A surface that mixes greasy and charged groups poses an awkward problem: a binder has to cover the nonpolar parts without stranding the polar ones away from water. This site on a DUF433 domain-containing protein is such a surface, made mostly of loops that present aromatic rings and a proline alongside arginines and a glutamine. The binder is a nanobody.

Target sequence: MREDLLKRIETNPKVMLGKPVIRGTRLTVEIILEKLSSGMTPEEIQMEYPFIQADDIRAALLYASEFLSLTGEYTIN

Starting nanobody: QVQLQESGGGLEQPGGSLRLSCATSGVILDDWVTGWYRQAPGKQRELVATFGLGDYIDYADFVEGRFTISRDNAKNTVYLQMNGLRPEDTAVYYCHAFFQSDDQSDFDSYWGQGTQVTVSS

A model of the two together, with the target as the first chain:
């Protein structure tokens, strides 16, 4: 579940200067977090970005959580 | 100037097949996220399939390998091949195209008019 969820997040230097995005899109984890922090619900985010699934939003949150933890590693093994 | 026009819906029997087409104009398919969505009466619109950047394709779990999204850039058309149709696939199917600028400050979102798919019970 956690590893499968993190696979929804992609980093590629040629996409958004390497910022983490939802795979196959230009929608950054950063923007998803900003929308949530402004009071948007997941449902409202999905209405604005119809290609986003609920698990994409969960993946963005998990990615941010992993980024903030311990050693700064983003890959779990 | 951006236009999406769906076609190919109709009435089918369970186990049957349909191919939906979305003719696009004003859309650059390589730069836009496109996809198919459906809405059954009394239900919320739900994602069926997306054709993302870098040719990344994704499907909703309920598709279970029965549908295939594809596109033909020369014809500016996105397709949904629907096989193994079930009564629960009955819905209006919508094409959607989405563009977001690199700095995330602007986006364009367009929907087609929808095409009815009805699978007899």
């Amino acid at each position: 579940m956690r590893e499968d969820l993190l696979k929804r997040i992609e980093t590629n230097p040629k996409v958004m200067l390497g910022k983490p995005v939802i795979r196959g899109t230009r929608l950054t984890v950063e923007i998803i977090l900003e929308k949530l922090s402004s009071g948007m619900t997941p449902e409202e985010i999905q209405m604005e970005y119809p290609f986003i699934q609920a698990d994409d939003i969960r993946a963005a949150l998990l990615y941010a959580s992993e980024f903030l933890s311990l050693t700064g590693e983003y890959t779990i093994n | 100037q951006v236009q999406l026009q769906e076609s190919g819906g109709g009435l089918e029997q369970p186990g049957g097949s349909l191919r939906l087409s979305c003719a696009t104009s004003g859309v650059i398919l390589d730069d836009w996220v496109t996809g198919w969505y459906r809405q059954a009466p009394g239900k919320q619109r739900e994602l069926v399939a997306t054709f993302g950047l870098g040719d990344y394709i994704d499907y909703a779990d309920f598709v279970e390998g029965r549908f295939t999204i594809s596109r033909d850039n020369a014809k500016n058309t996105v397709y949904l091949q629907m096989n193994g149709l079930r009564p629960e696939d009955t819905a209006v199917y919508y094409c959607h195209a989405f563009f977001q600028s690199d700095d995330q400050s602007d986006f364009d979102s367009y929907w087609g008019q929808g095409t009815q798919v009805t699978v007899s019970s």

Every structure and outcome here is computed, not measured. Mutations are always in the binder, each made on the best design so far, called the incumbent. Numbering is sequential along each chain and follows no antibody scheme.

## Trial 1: Phe98 to Arg

Q: Is the Phe98 to Arg variant better, worse or the same as the starting design?

A: Far worse, by prediction. In the binder's CDR3 loop, Phe98 rests against the target's Tyr49 and Phe51. With arginine, the nanobody cannot be placed reliably on the target. Pushing a charge into an aromatic patch is a likely cause.

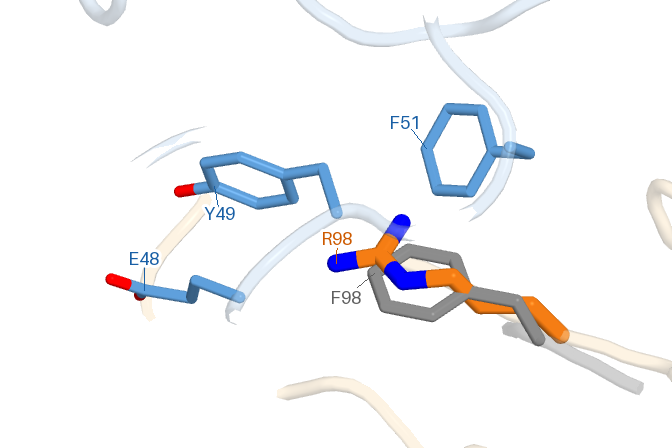
Phe98 to Arg, with the old side chain in gray, the new one in orange, and target Glu48, Tyr49 and Phe51 in blue. Dashes in these pictures mark polar contacts in a single prediction; only those that persist from model to model count as bonds in the text.

## Trial 2: Tyr56 to His

Q: Would you expect Tyr56 to His to help the binder engage?

A: No, predicted engagement seems unaffected. This CDR2 tyrosine lies against target Arg23 and Gly24. Histidine keeps both contacts and adds a hydrogen bond to Arg23, which may merely replace one with water. The starting design remains the incumbent.

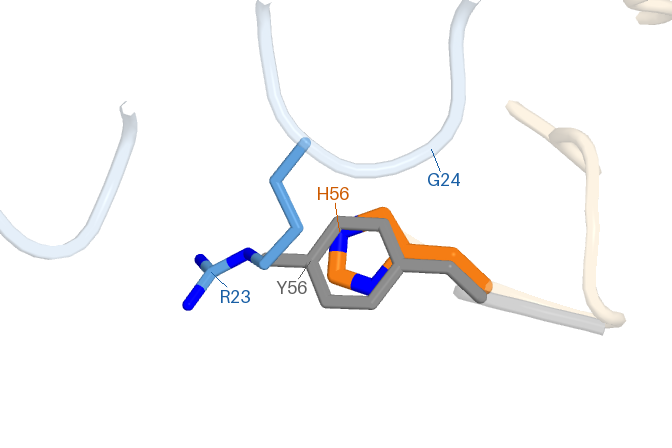
Tyr56 to His beside target Arg23 and Gly24.

## Trial 3: His96 to Val

Q: Would His96 to Val leave the nanobody binding any differently?

A: Yes, it is predicted to bind more strongly, and Val96 is carried forward. His96 in CDR3 touches target Pro50, whereas valine makes no lasting contact.

Elsewhere, binder Asp58 gains a salt bridge to target Arg8, though it also nears the like-charged target Asp56, and the backbone of binder Tyr59 bonds to target Gln53. Some packing on target Tyr49 and Phe51 is lost. The smaller residue may let the nanobody settle differently.

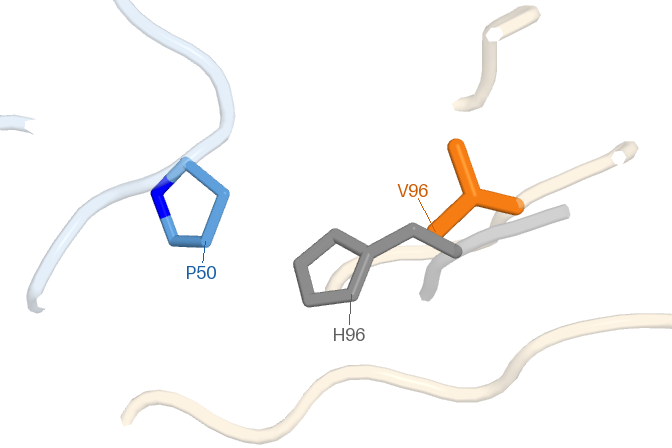
His96 to Val beside target Pro50.

## Trial 4: Tyr56 to Trp

Q: Which direction does binding move with Tyr56 to Trp?

A: Downward, in the prediction, so tyrosine stays. Tryptophan covers the same target residues, Arg23 and Gly24. In CDR3, however, Gln100 loses its packing on target Thr25, and Gln104 trades a hydrogen bond to the target backbone at Thr28 for one at Arg26. The larger ring may nudge the whole binder.

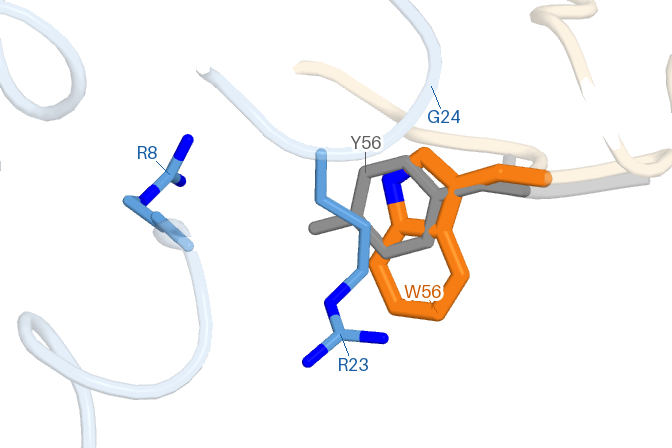
Tyr56 to Trp with target Arg8, Arg23 and Gly24.

## Trial 5: Thr50 to Ala and Tyr56 to Asn

Q: Do Thr50 to Ala and Tyr56 to Asn leave affinity intact?

A: No, predicted affinity drops sharply, and the pair is discarded. In the incumbent, Thr50 grazes target Phe51 and Tyr56 covers target Arg23 and Gly24. With both CDR2 residues trimmed, no dependable complex emerges. Losing the flat ring is a plausible cause, but the two mutations cannot be separated.

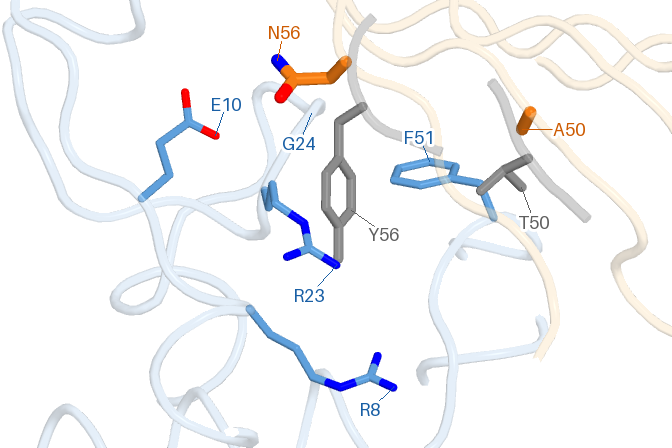
Thr50 to Ala and Tyr56 to Asn with target Arg8, Glu10, Arg23, Gly24 and Phe51.

## Trial 6: Asp102 to Phe and Gln104 to Ile

Q: How does a variant with Asp102 to Phe and Gln104 to Ile compare with the incumbent?

A: Computed binding is about the same, and neither is kept. In CDR3, Asp102 gives up a salt bridge to target Arg26. Gln104 gives up hydrogen bonds to target Thr28 and packing on target Met16, Thr28 and Ile31. Their replacements hardly engage, although binder Ser105 now meets target Ile31. These polar contacts may be worth less than they appear.

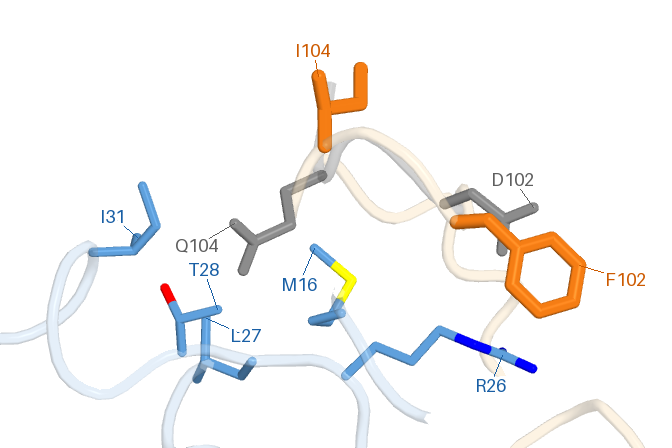
Asp102 to Phe and Gln104 to Ile with target Met16, Arg26, Leu27, Thr28 and Ile31.

## Trial 7: Asp58 to Asn and Asp102 to Glu

Q: Should Asp58 to Asn with Asp102 to Glu help the binder engage?

A: No, the pair is expected to hinder engagement and is dropped. In CDR2, Asn58 keeps the hydrogen bond to target Gln53 but loses the salt bridge to target Arg8. Binder Tyr59 loses its backbone bond to that glutamine, and binder Glu102 only brushes target Met16 and Arg26. Two salt bridges disappear together, so either could matter.

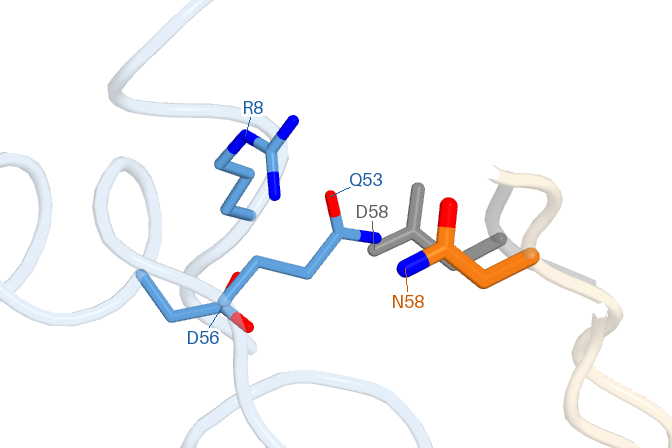
Asp58 to Asn among target Arg8, Gln53 and Asp56.

## Trial 8: Asp31 to Trp and Tyr56 to His

Q: Would the nanobody bind differently with Asp31 to Trp and Tyr56 to His?

A: Yes, far more weakly by prediction, so the incumbent stands. Asp31 in CDR1 holds target Arg26 through a salt bridge and a backbone hydrogen bond, while tryptophan finds no stable partner. Binder Gln100 also slips off target Thr25 and Phe51.

Binder His56 makes the same contacts as in trial 2, where it is harmless. Suspicion therefore falls on Trp31, although it is not tested alone.

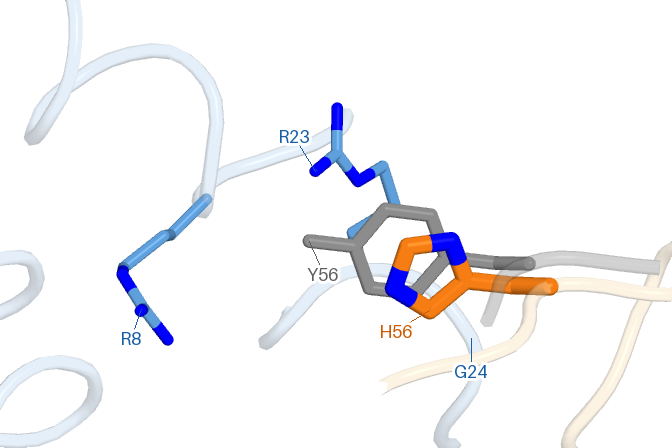
Tyr56 to His with target Arg8, Arg23 and Gly24.

## Trial 9: Tyr56 to His and Asp102 to Tyr

Q: Which way does binding go with Tyr56 to His and Asp102 to Tyr?

A: Modelled binding goes down, and neither is adopted. Binder His56 still lies against target Arg23 and Gly24, this time without a hydrogen bond. Binder Tyr102 replaces the salt bridge to target Arg26 with packing and a hydrogen bond. Lost charge pairing may contribute, but trial 6 tolerates that loss, so the contacts leave the result unexplained.

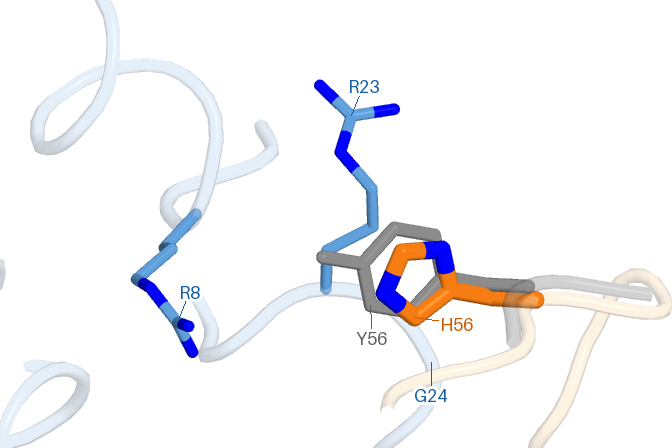
Tyr56 to His near target Arg8, Arg23 and Gly24.

## Trial 10: Gln100 to Leu and Ser101 to Glu

Q: Does affinity survive Gln100 to Leu and Ser101 to Glu?

A: Yes, predicted affinity is intact, though the incumbent stays. Like glutamine, Leu100 in CDR3 contacts target Thr25 and Phe51, and its backbone bonds to target Arg26. Binder residue 101 only skims that arginine in either form. New packing by binder Phe107 on target Glu48 and Pro50 may offset contacts lost by binder Asp31 and Gln104.

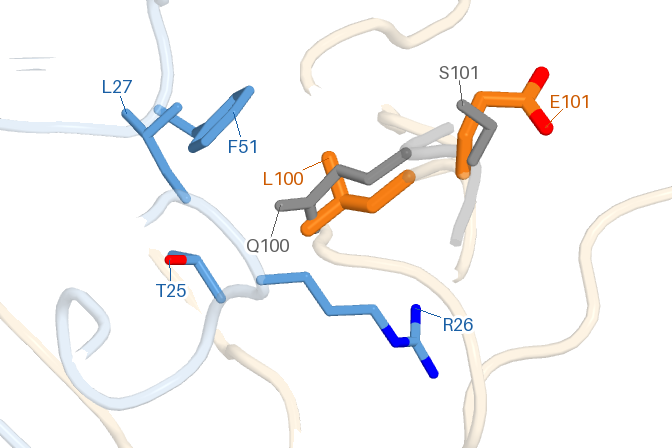
Gln100 to Leu and Ser101 to Glu with target Thr25, Arg26, Leu27 and Phe51.

## Trial 11: Val33 to Ile and Gln104 to Gly

Q: Is binding better, worse or the same with Val33 to Ile and Gln104 to Gly?

A: Better, as computed, and both mutations join the incumbent. Val33 in CDR1 scarcely reaches the target, while isoleucine, one carbon larger, settles against target Thr25 and Phe51. Binder Gly104 surrenders glutamine's packing and its hydrogen bonds to target Thr28. Better nonpolar filling is an attractive explanation, but glycine could also relax CDR3, and neither gets sole credit.

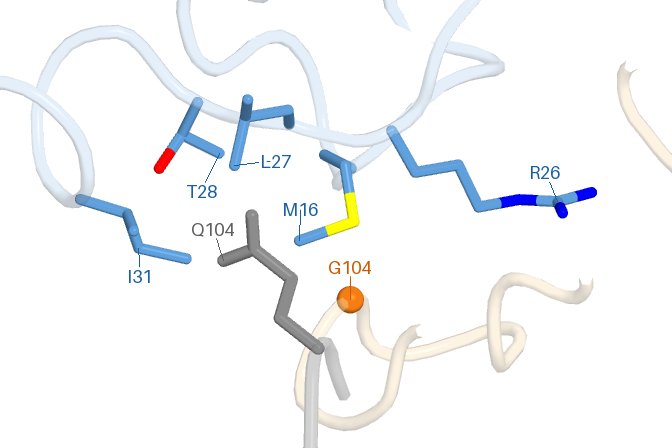
Gln104 to Gly with target Met16, Arg26, Leu27, Thr28 and Ile31.

## Trial 12: Asp102 to Glu

Q: Would you expect Asp102 to Glu alone to help?

A: No, modelled engagement looks unchanged, and aspartate stays. In this incumbent, Asp102 makes only glancing contact with target Met16 and Arg26. Glutamate carries the same charge and, despite its extra reach, does no more.

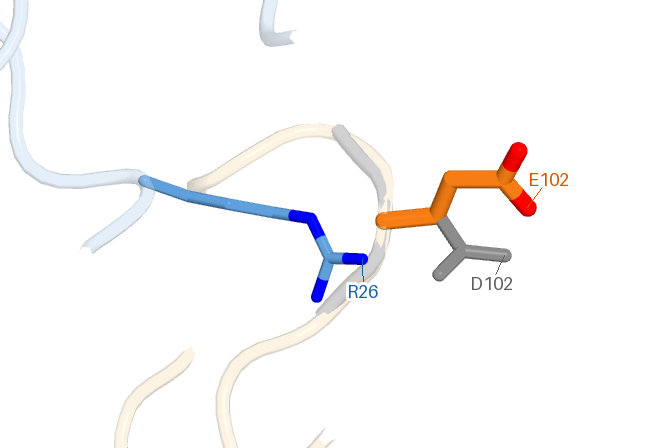
Asp102 to Glu beside target Arg26.

## Trial 13: Phe107 to Asp

Q: Would Phe107 to Asp make the nanobody bind any differently?

A: No, essentially no differently in the prediction, so it is not adopted. This CDR3 phenylalanine contacts target Arg26, Leu27, Tyr49 and Phe51, while aspartate just grazes target Glu48 and Tyr49. Binder Asp31 regains a backbone bond to target Arg26, which may compensate. A residue with broad contacts can still be replaceable.

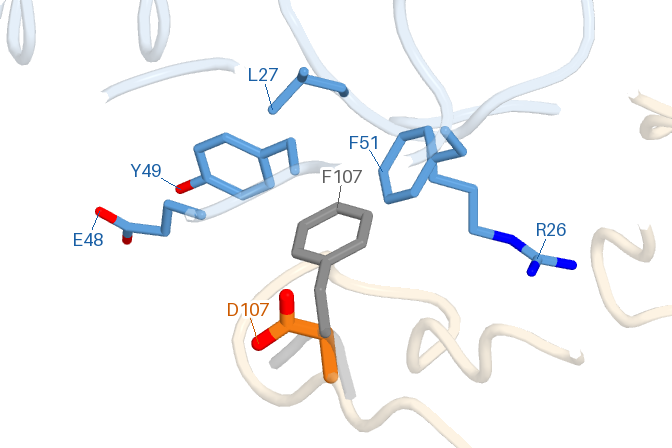
Phe107 to Asp with target Arg26, Leu27, Glu48, Tyr49 and Phe51.

## Trial 14: Asp58 to Glu

Q: Where does binding move with Asp58 to Glu?

A: Downward, by prediction, and aspartate is retained. Glutamate preserves the salt bridge to target Arg8 but loses the hydrogen bond to target Gln53. Charge alone seems insufficient here: the shorter side chain probably places its carboxylate where it can serve both partners.

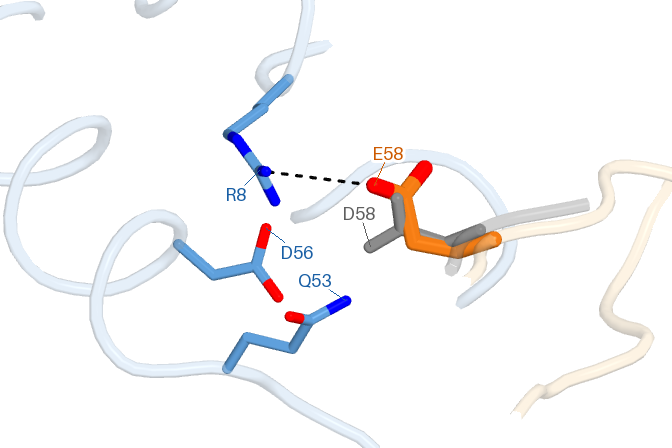
Asp58 to Glu among target Arg8, Gln53 and Asp56.

## Trial 15: Asp102 to Tyr

Q: Does Asp102 to Tyr leave affinity intact?

A: Yes, computed affinity holds, and the incumbent is unchanged. Both side chains make only faint contact with target Met16 and Arg26. Swapping an acid for an aromatic ring to so little effect suggests that this position now sits at the fringe of the interface.

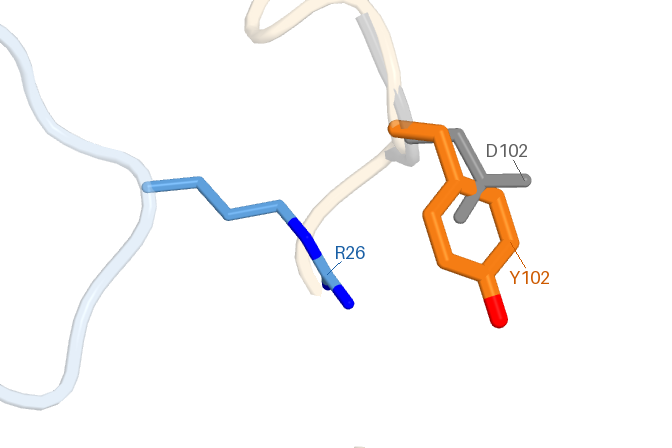
Asp102 to Tyr beside target Arg26.

## Trial 16: Tyr59 to Arg

Q: Is Tyr59 to Arg better, worse or the same as the incumbent?

A: About the same in predicted binding, so tyrosine remains. This CDR2 position bonds to target Gln53 through its backbone, and arginine does likewise. That probably explains why the side chain makes little difference.

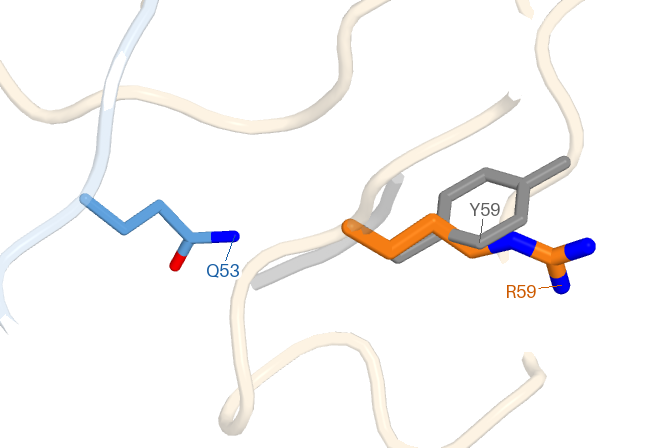
Tyr59 to Arg beside target Gln53.

## Trial 17: Ile33 to Trp and Phe107 to Asn

Q: Would Ile33 to Trp with Phe107 to Asn help the binder engage?

A: No, the pair is predicted to hinder it severely and is rejected. Binder Trp33 still meets target Phe51 but loses target Thr25, and framework Leu47 comes away from that phenylalanine. Binder Asn107 retains only a light touch on target Tyr49. Since position 107 tolerates aspartate, an oversized Trp33 is the likelier culprit, though it is not isolated.

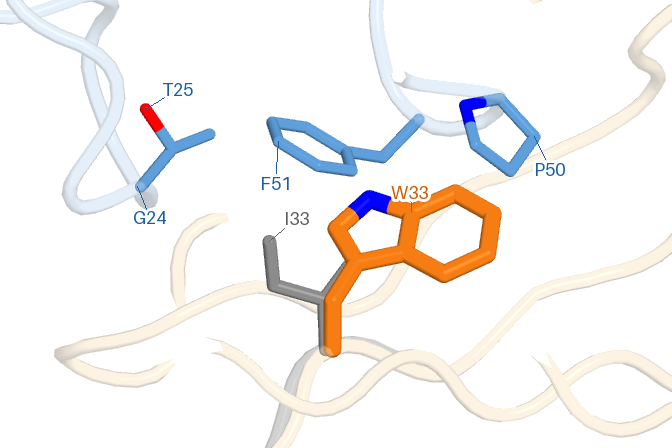
Ile33 to Trp with target Gly24, Thr25, Pro50 and Phe51.

## Trial 18: Phe98 to Leu and Asp102 to Glu

Q: Would Phe98 to Leu and Asp102 to Glu change how the nanobody binds?

A: Yes, it is predicted to bind more strongly, and both are kept. Binder Glu102 stays peripheral and is neutral alone in trial 12, which points to Leu98.

Leucine contacts target Pro50 and Phe51 just as phenylalanine does. Around it, binder Tyr37, Thr50 and Val96 gain packing on target Phe51, while binder Phe107 leaves that ring and Tyr37 lets go of target Pro50. A smaller, still nonpolar residue may allow its neighbors to close in.

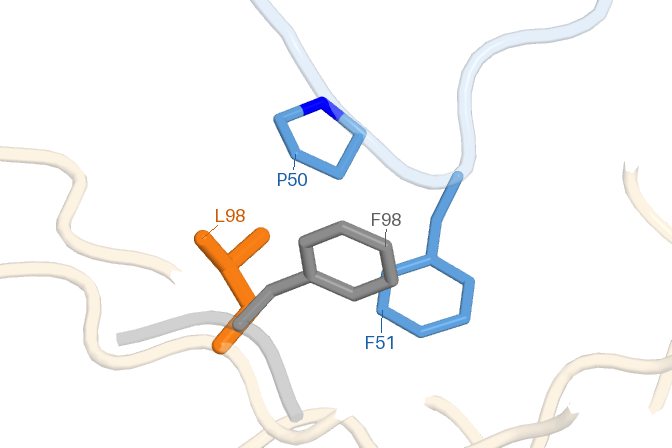
Phe98 to Leu beside target Pro50 and Phe51.

## What this target wants

The best design carries Val33 to Ile, His96 to Val, Phe98 to Leu, Asp102 to Glu and Gln104 to Gly. It is predicted to bind far better than the start, with a confidently modelled interface.

Final nanobody: QVQLQESGGGLEQPGGSLRLSCATSGVILDDWITGWYRQAPGKQRELVATFGLGDYIDYADFVEGRFTISRDNAKNTVYLQMNGLRPEDTAVYYCVALFQSEDGSDFDSYWGQGTQVTVSS

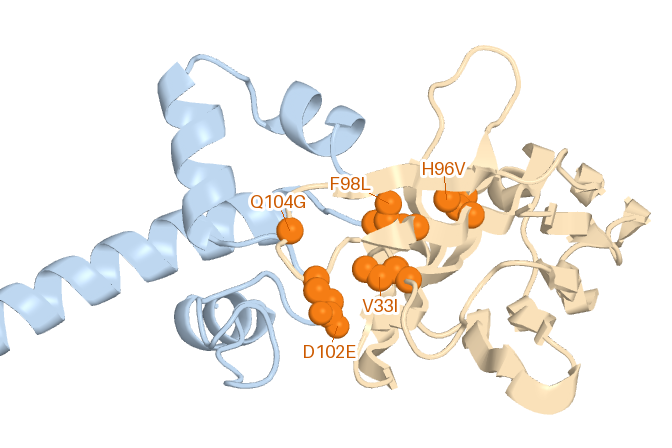
The final complex, with the target in pale blue, the binder in pale orange and the side chains that differ from the start as orange spheres.

The predictions favor a snug, largely nonpolar enclosure for target Phe51, built from binder Ile33, Tyr37, Leu47, Thr50, Val96 and Leu98. Moderately sized aliphatic side chains suit positions 33, 96 and 98. Avoid arginine at 98 and probably tryptophan at 33.

Around that core, they favor well-placed acids. Binder position 58 does best as aspartate, which reaches both target Arg8 and Gln53, and binder Asp31 seems worth keeping opposite target Arg26. The target loop from Arg23 to Arg26 is also held by binder Leu53 and Gln100, through packing and backbone hydrogen bonds, and by a single ring at binder position 56. Tyrosine is the safest choice there. Histidine is tolerated alone, tryptophan is disfavored, and asparagine fares badly when paired with Ala50.

Binder positions 59, 101, 102, 104 and 107 appear more forgiving, even where their contacts look impressive. Overall, the predictions favor a close fit around target Phe51 with the acids at binder positions 31 and 58 left in place, and they give no reward for the larger aromatic side chains tried.